# Side chains at the interface of a minibinder and an anti-sigma factor antagonist

The target was a bacterial anti-sigma factor antagonist.

Target sequence: MEITNDKVGSGVHLVKLSGALNARSAELAKQTFRDLASKGAKQLIVDLGGVPFIDSSGLAALVSGLKTFGGDAQNLRLAAPQSQAKLLFELTMFDRVFQIFDTVDEAKSSG

Starting binder sequence: ENYTFEELFAMLKAALAPVIAYVARKMRISAAGEEDFPEEERRHRAIILPLLKRARELIEEIAEYLRNQ

Here is the predicted structure of the unmutated complex.
């Protein structure tokens, strides 16, 4: 799992995840979210376009990140889920917890 | 009863694991151009639907927990 981040607005960061989001990579993702919050990030857009698979640890890491950002769905947005993640989000009604967008551009413009 | 976030988190992970396996199975069948055997699909759905309902309930509890922080 590779993780990059870029500032894309005042207090807004784009976090790109690349590779499987599983038990090993979940810890790296959670630490990245905590580090960004500690450095003053107010909103994250998590780009899932490079993530072909998310397991239960990976989903839990996303929820942990949301808690780090105050539990407000506007502060941690998910973008560009691939087919596995998209189906999983639909089945579990994960949109009750997260704002989920088909593209990064939509995630940037919604707020 | 009031669960801690860590308890809700652990319960969600446990409920999601079989749902994720079901999703992976459906995607493998679709990618191979195959169709589910109808009787096996009905049995598998019968096992998965209660777990999916449980996962959705836990997600709602977590959403409420986060709103009340």
């Amino acid at each position: 799992m590779e993780i990059t981040n870029d500032k894309v607005g005042s207090g807004v960061h784009l976090v790109k995840l690349s590779g499987a989001l599983n038990a090993r990579s979940a810890e790296l993702a959670k630490q990245t979210f905590r580090d960004l919050a500690s450095k003053g990030a107010k909103q994250l857009i998590v780009d899932l376009g490079g993530v072909p698979f998310i397991d239960s640890s990976g989903l839990a890491a996303l929820v942990s990140g949301l808690k780090t950002f105050g539990g407000d769905a506007q502060n941690l947005r998910l973008a560009a889920p691939q087919s596995q993640a998209k189906l999983l989000f639909e089945l579990t009604m994960f949109d009750r917890v997260f704002q989920i967008f088909d593209t990064v551009d939509e995630a940037k413009s919604s707020g | 009863e009031n669960y801690t976030f860590e308890e809700l988190f652990a319960m969600l992970k446990a409920a999601l694991a079989p749902v994720i396996a079901y999703v992976a199975r459906k995607m493998r069948i679709s990618a191979a151009g195959e169709e589910d055997f109808p009787e096996e699909e009905r049995r598998h759905r019968a096992i998965i639907l209660p777990l999916l309902k449980r996962a959705r309930e836990l997600i709602e509890e977590i959403a409420e927990y986060l709103r009340n922080q």

Every verdict on binding came from a prediction, and the structures too were computed rather than measured.

## Helix 1 and the target surface around Ala60

The first design made the mutation Phe9Val in helix 1 of the binder and was predicted to stabilize the complex greatly. Phe9 had rested against target Ala60 and Ser64, whereas Val9 touched only Ala60. Elsewhere, binder Phe5 reached target Ser64 and binder Ile62 reached target Val63, although binder Ile59 left target Thr92. The smaller side chain may have let its neighbors settle closer to the target helix. This design became the reference, the best so far and the basis for further mutations.

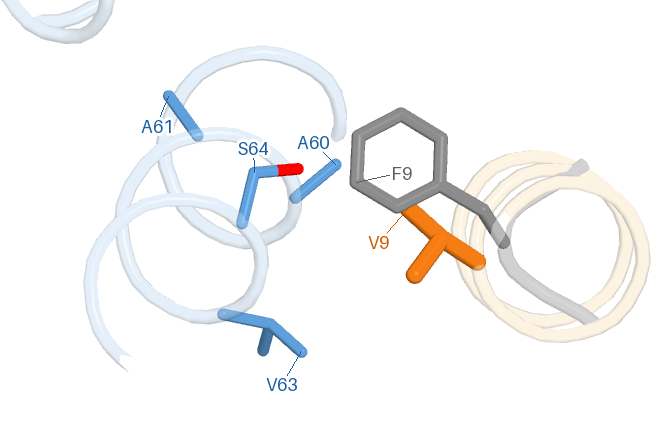
Phe9Val beside target Ala60, Val63 and Ser64, with the old side chain in gray, the new one in orange and target residues in blue. Throughout, dashed lines are the polar contacts of just the one model drawn; some don't hold up in repeat predictions, and the text doesn't count them.

Phe5Gln and Lys13Tyr, both in helix 1, gave a far poorer predicted binder than the reference. Phe5 had covered target Val63, Ser64 and Lys67, while Lys13 had lain along target Ser56, Ser57 and Ala60, hydrogen bonding to Ser57. The new design could not be placed reliably on the target. Loss of the aromatic packing or of the flexible lysine could have been responsible, and neither mutation was kept.

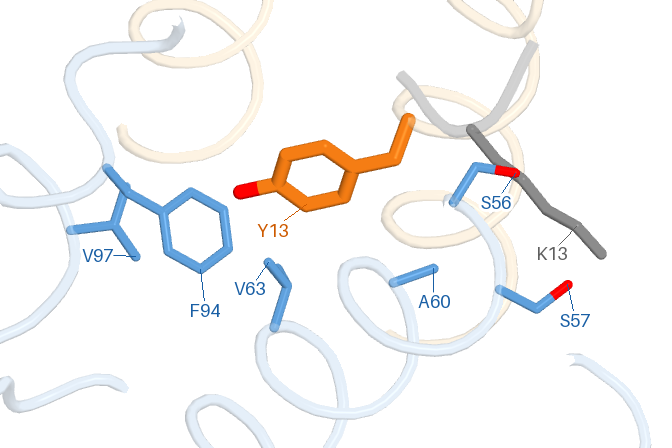
Lys13Tyr laid onto the reference pose, near target Ser56, Ser57 and Ala60.

## The surfaces around target Asp55, Leu91 and Arg96

Combining Ile20Phe in helix 1 with Arg56Tyr in helix 2 was predicted to be very damaging. Ile20 had sat among target Phe53, Asp55, Ser56 and Leu88. Binder Arg56 had donated a hydrogen bond to the backbone of target Leu91 and leaned on Thr92 and Met93. Rigid rings might have fitted either site badly, but without a dependable model of the complex the cause stayed open, and the reference stood.

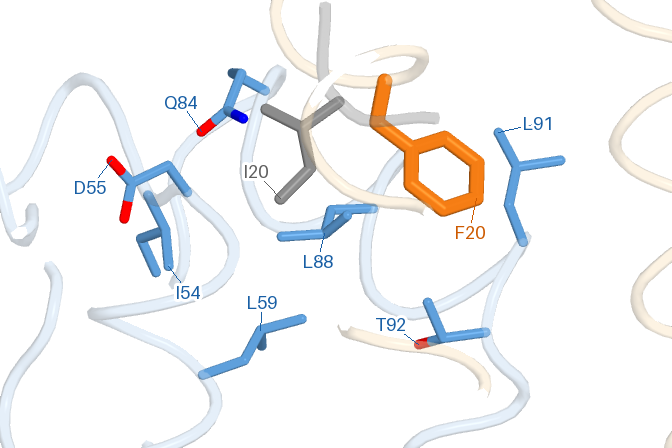
Ile20Phe among target Ile54, Asp55, Leu59 and Leu88.

Phe5Asp together with Glu60Trp was predicted to destabilize the complex severely. The design gave up both the packing of Phe5 on target Val63, Ser64 and Lys67 and the salt bridge from Glu60, in helix 2, to target Arg96. No trustworthy arrangement emerged, and the pair was dropped. Both designs that made position 5 polar had fared badly, hinting at a need for a hydrophobic side chain there, although each carried a second mutation.

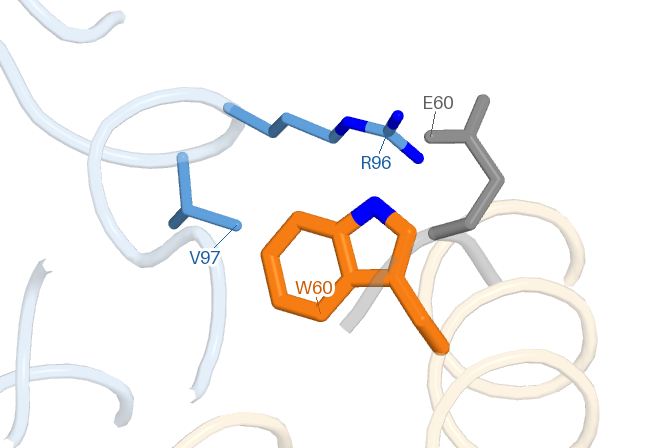
Glu60Trp laid onto the reference pose, beside target Arg96 and Val97.

The design with Ala17Asn and Ile20Phe, about a turn apart on helix 1, was a poorer predicted binder. Ala17 had only grazed target Ser56, and Asn17 formed a hydrogen bond to it. Phe20 kept target Asp55, Ser56 and Leu88 but exchanged Phe53 for Ile54 and Leu59, while binder Tyr22 met target Leu91. The added contacts brought no net benefit, perhaps because the larger side chains crowded this stretch, and the design was set aside.

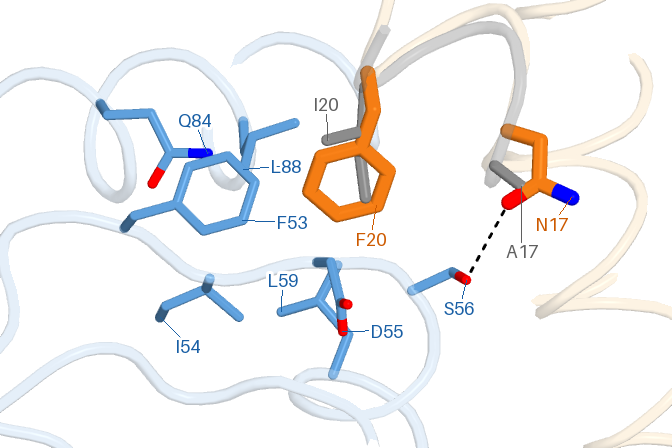
Ile20Phe and Ala17Asn with target Phe53, Ile54, Asp55, Ser56 and Leu88.

Ala17Ile on its own was predicted to be very harmful. A bulky, branched side chain replaced the methyl group that had just reached target Ser56, and the binder no longer took up a convincing position. The likely reading was that helix 1 passed too close to the target here to accommodate isoleucine. Ala17 was retained.

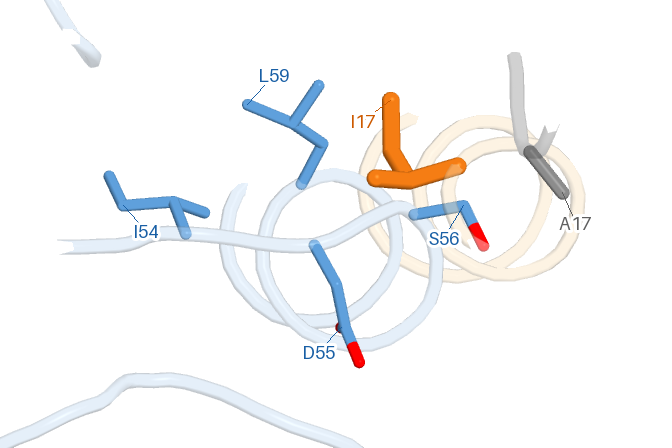
Ala17Ile laid onto the reference pose, near target Asp55, Ser56 and Leu59.

Ile20Arg with Leu66Met was predicted to destabilize the complex strongly. Arg20 touched target Asp55 but lost the isoleucine's contacts with Phe53, Ser56 and Leu88. In helix 2, binder Met66 met target Leu66, Lys67 and Gly71, just as the leucine had. New packing by binder Leu16 and Tyr65 did not compensate. Suspicion therefore fell on Arg20, a long, charged side chain in a partly hydrophobic site, and both mutations were discarded.

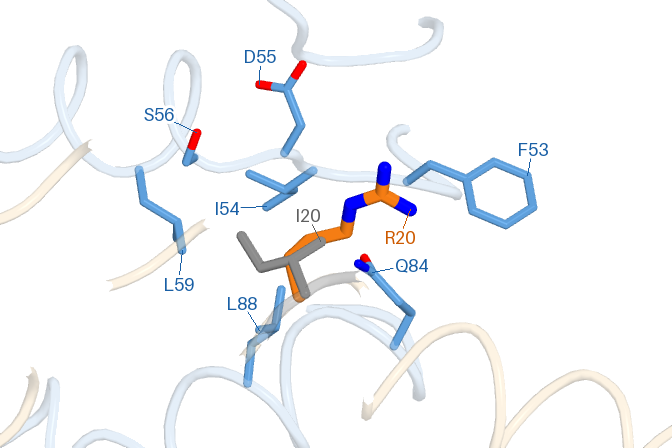
Ile20Arg among target Phe53, Asp55, Ser56 and Leu88.

Ala17Ser and Glu60Gln were predicted to be tolerated, with no real change from the reference. Ser17 turned a glancing contact with target Ser56 into a hydrogen bond. Gln60 replaced the salt bridge to target Arg96 with a hydrogen bond, and binder Ile59 lost touch with target Val97. A small polar residue seemed to fit at position 17 and a neutral one at 60, though opposing effects could have cancelled. Neither was carried forward.

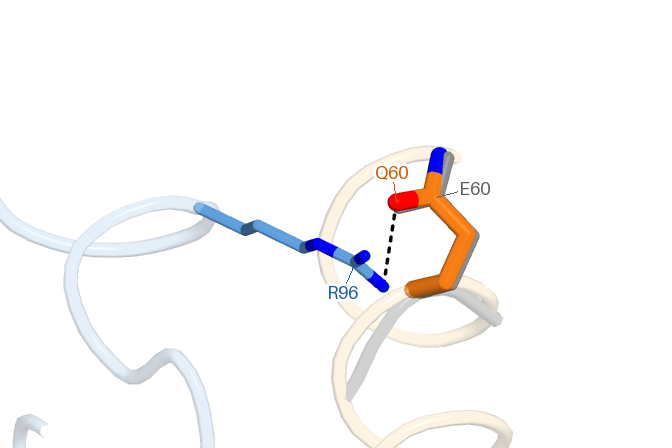
Glu60Gln beside target Arg96.

Pairing Ile20Val with Ile48Phe gave a better predicted binder. Val20 held on to target Phe53, Asp55 and Leu88 and released Ser56, while binder Leu16 gained target Ser56 and Thr92. Binder Ile59 shifted from target Val97 to Arg96, and binder Leu66 left target Lys67. Position 48, in helix 2, had no lasting contact before or after. Valine may have seated helix 1 more snugly while preserving branched, hydrophobic packing, but an indirect effect of Phe48 could not be excluded. Both mutations entered the reference.

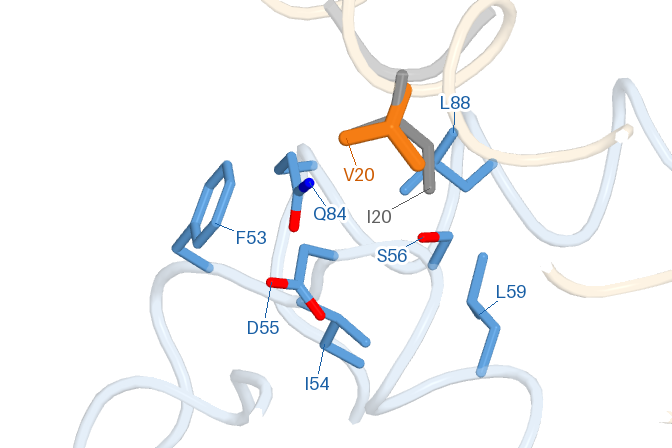
Ile20Val with target Phe53, Asp55, Ser56 and Leu88.

The adjacent mutations Val19Asn and Val20Tyr were predicted to be highly damaging. Val19 had brushed target Leu88 and Thr92, whereas Asn19 made no persistent contact. Tyr20 kept target Phe53 and Asp55 but lost Leu88. Along the helix, binder Lys13, Leu16 and Val23 lost target Ala60, Ser56 and Leu88, respectively. This suggested that helix 1 had been displaced, by the large ring, the polar asparagine or both, and the reference kept its valines.

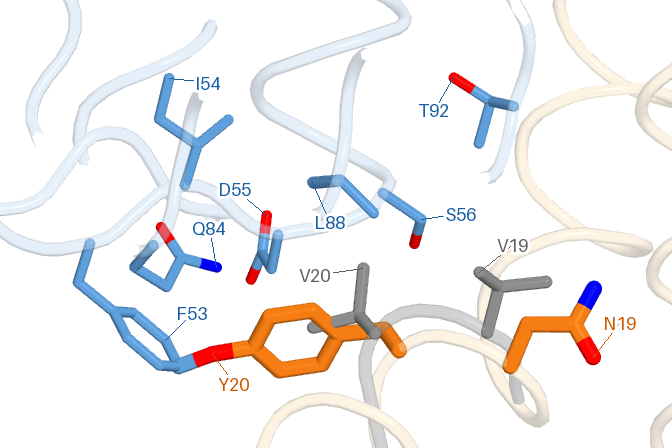
Val20Tyr and Val19Asn near target Phe53, Asp55, Leu88 and Thr92.

## The rim of the interface and beyond

Met27Arg in helix 1 and Phe37Asp in the connecting loop were predicted to be harmless, though no improvement. Like Met27, Arg27 lay against target Gln84, and it added a hydrogen bond to Ser83. Neither side chain at position 37 engaged the target consistently. Among other shifts, binder Glu6 formed a salt bridge with target Lys67. Polar contacts near a rim compete with water, which may explain why these yielded so little. The reference was unchanged.

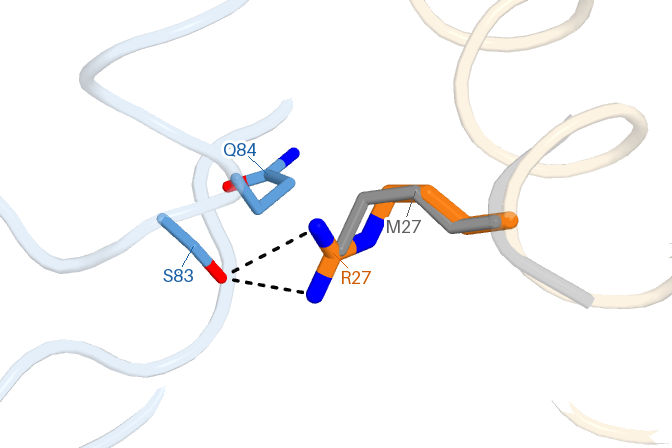
Met27Arg beside target Ser83 and Gln84.

With Glu60Asp and Arg67Lys in helix 2, the design was neither a better nor a poorer predicted binder. The shorter Asp60 preserved the salt bridge to target Arg96 and also packed against it. Binder Arg67 had placed a positive charge near that same arginine, while Lys67 had no stable contact. Easing this apparent repulsion brought no visible gain, and the pair was not adopted.

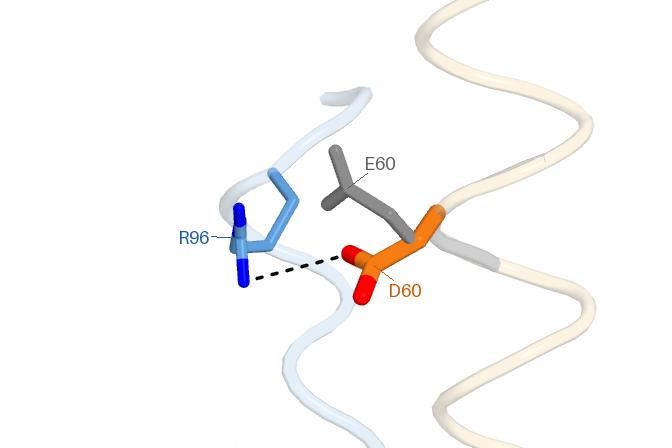
Glu60Asp beside target Arg96.

Phe37Asp alone was predicted to be tolerated, leaving the complex about as stable as before. The loop residue again had no regular partner on the target, and the only new contact joined binder Leu66 to target Lys67. This result implied that Met27Arg had also been close to neutral in the earlier pairing. Phe37 stayed in the reference.

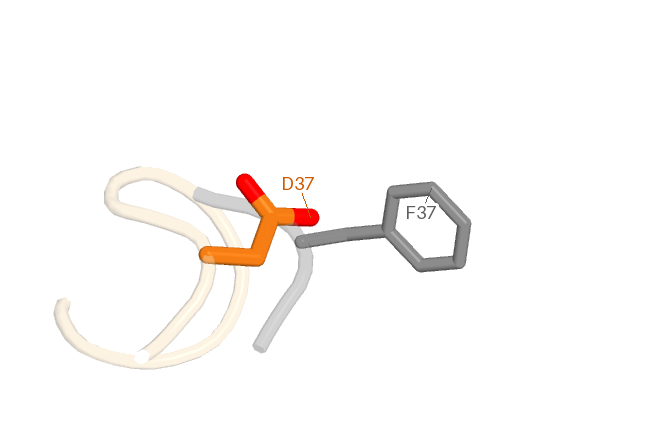
Phe37Asp, with no target residue near enough to be drawn.

Glu1Ser at the binder's N terminus and Leu51Ala in helix 2 were together predicted to be advantageous. Neither position held a sustained contact with the target, before or after. Elsewhere, binder Glu6 gained a salt bridge to target Lys67, binder Tyr65 lost that lysine, and binder Ile59 regained target Val97. Similar shifts had accompanied the neutral Met27Arg and Phe37Asp design, so the contacts did not explain the gain. This design became the reference.

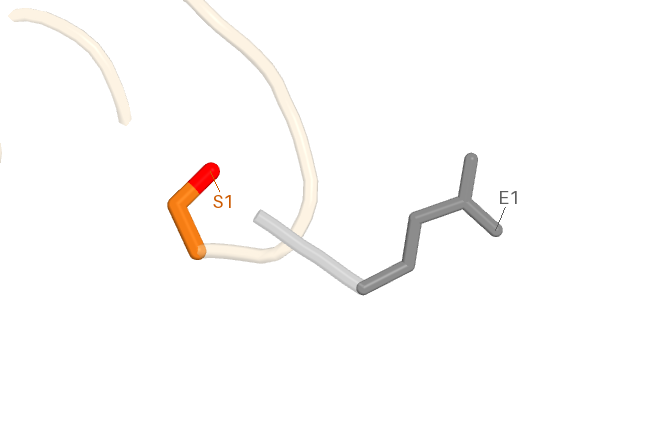
Glu1Ser with the old binder laid onto the new pose, and no target residue near enough to be drawn.

Glu6Val, in helix 1, was predicted to be harmless but no help. It removed the salt bridge to target Lys67, and Val6 found no replacement partner. Binder Tyr65 returned to that lysine, and binder Gln69 hydrogen bonded to the backbone of target Gly70. The salt bridge apparently contributed little, or these contacts made up for it. The reference kept Glu6.

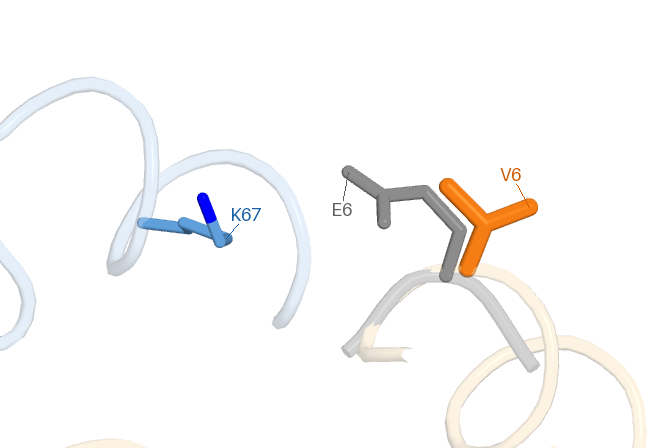
Glu6Val beside target Lys67.

## The target-facing sides of the two helices

Lys13Tyr combined with Val20Lys produced a much poorer predicted binder. Tyr13 kept target Ser56 and Ser57 but lost Ala60, and Lys20 kept only target Asp55, abandoning Phe53 and Leu88. Binder Leu16 also lost target Thr92, and new contacts such as a hydrogen bond from the binder's Ala17 backbone to target Ser56 did not offset the losses. As with arginine, a positive charge near Asp55 seemed a poor substitute for hydrophobic packing, although Tyr13 may have shared the blame. The design was rejected.

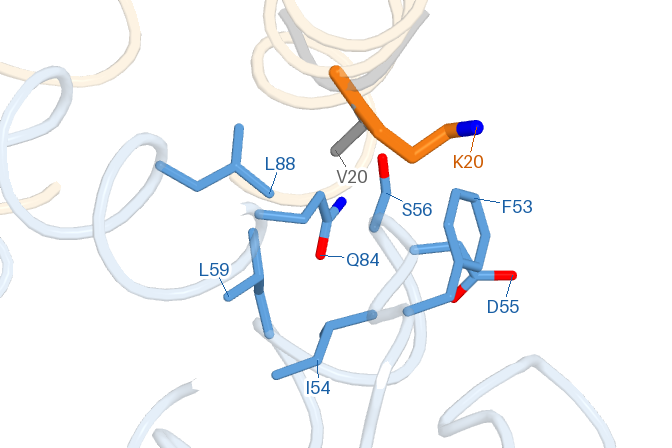
Val20Lys among target Phe53, Asp55, Ser56 and Leu88.

Glu60Asp with Ala63Phe was predicted neither to stabilize nor to destabilize the complex appreciably. Asp60 again maintained the salt bridge to target Arg96. Binder Ala63 had scarcely reached target Arg96 and Val97, and Phe63 lay against both, while the bridge from binder Glu6 to target Lys67 disappeared. There seemed to be room for a ring here but little reward for adding one, so the reference remained.

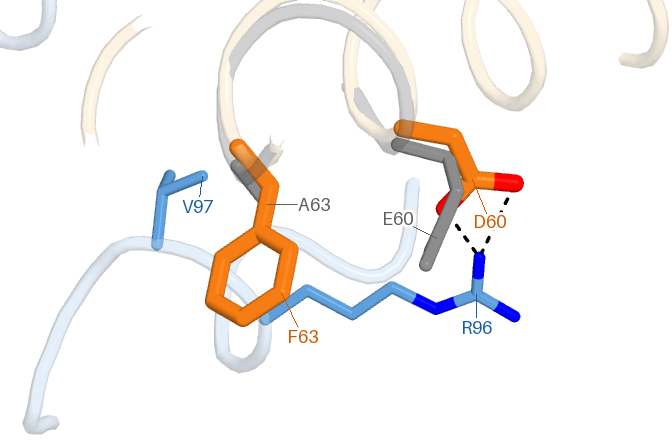
Ala63Phe and Glu60Asp beside target Arg96 and Val97.

## The interface as a whole

The best design carried Glu1Ser, Phe9Val, Ile20Val, Ile48Phe and Leu51Ala, and was a far better predicted binder than the start.

Final binder sequence: SNYTFEELVAMLKAALAPVVAYVARKMRISAAGEEDFPEEERRHRAIFLPALKRARELIEEIAEYLRNQ

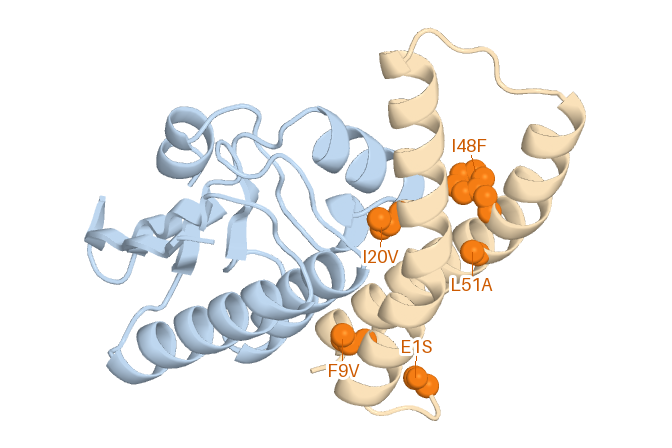
The final complex, with the target in pale blue, the binder in pale orange and side chains that differ from the start as orange spheres.

The predictions favored a largely hydrophobic face spread over both helices. On helix 1, binder Phe5, Val9, Leu12 and Lys13 lined the target helix from Ser56 to Lys67. Binder Leu16, Val20 and Val23 covered a patch including target Phe53, Leu59, Leu87 and Leu88. On helix 2, binder Leu52 met target Leu91 and Thr92, binder Ile59 met target Phe94 and Val97, and binder Ile62 and Leu66 reached target Val63 and Leu66. Binder Arg56 hydrogen bonded to the backbone of target Leu91. Several of these positions were never varied, so their roles rested on modelled contacts alone.

Modest size was favored along much of helix 1: valine at position 9, alanine or serine at 17, and valine or isoleucine at 20. Position 60 accepted glutamate, aspartate or glutamine as a partner for target Arg96, and positions 6, 27, 37, 63 and 67 tolerated the changes tried. The predictions argued directly against phenylalanine at 9 and isoleucine at 17. On the less direct evidence of paired mutations, they also favored keeping Phe5, Lys13 and Arg56, and avoiding aromatic or positively charged side chains at position 20.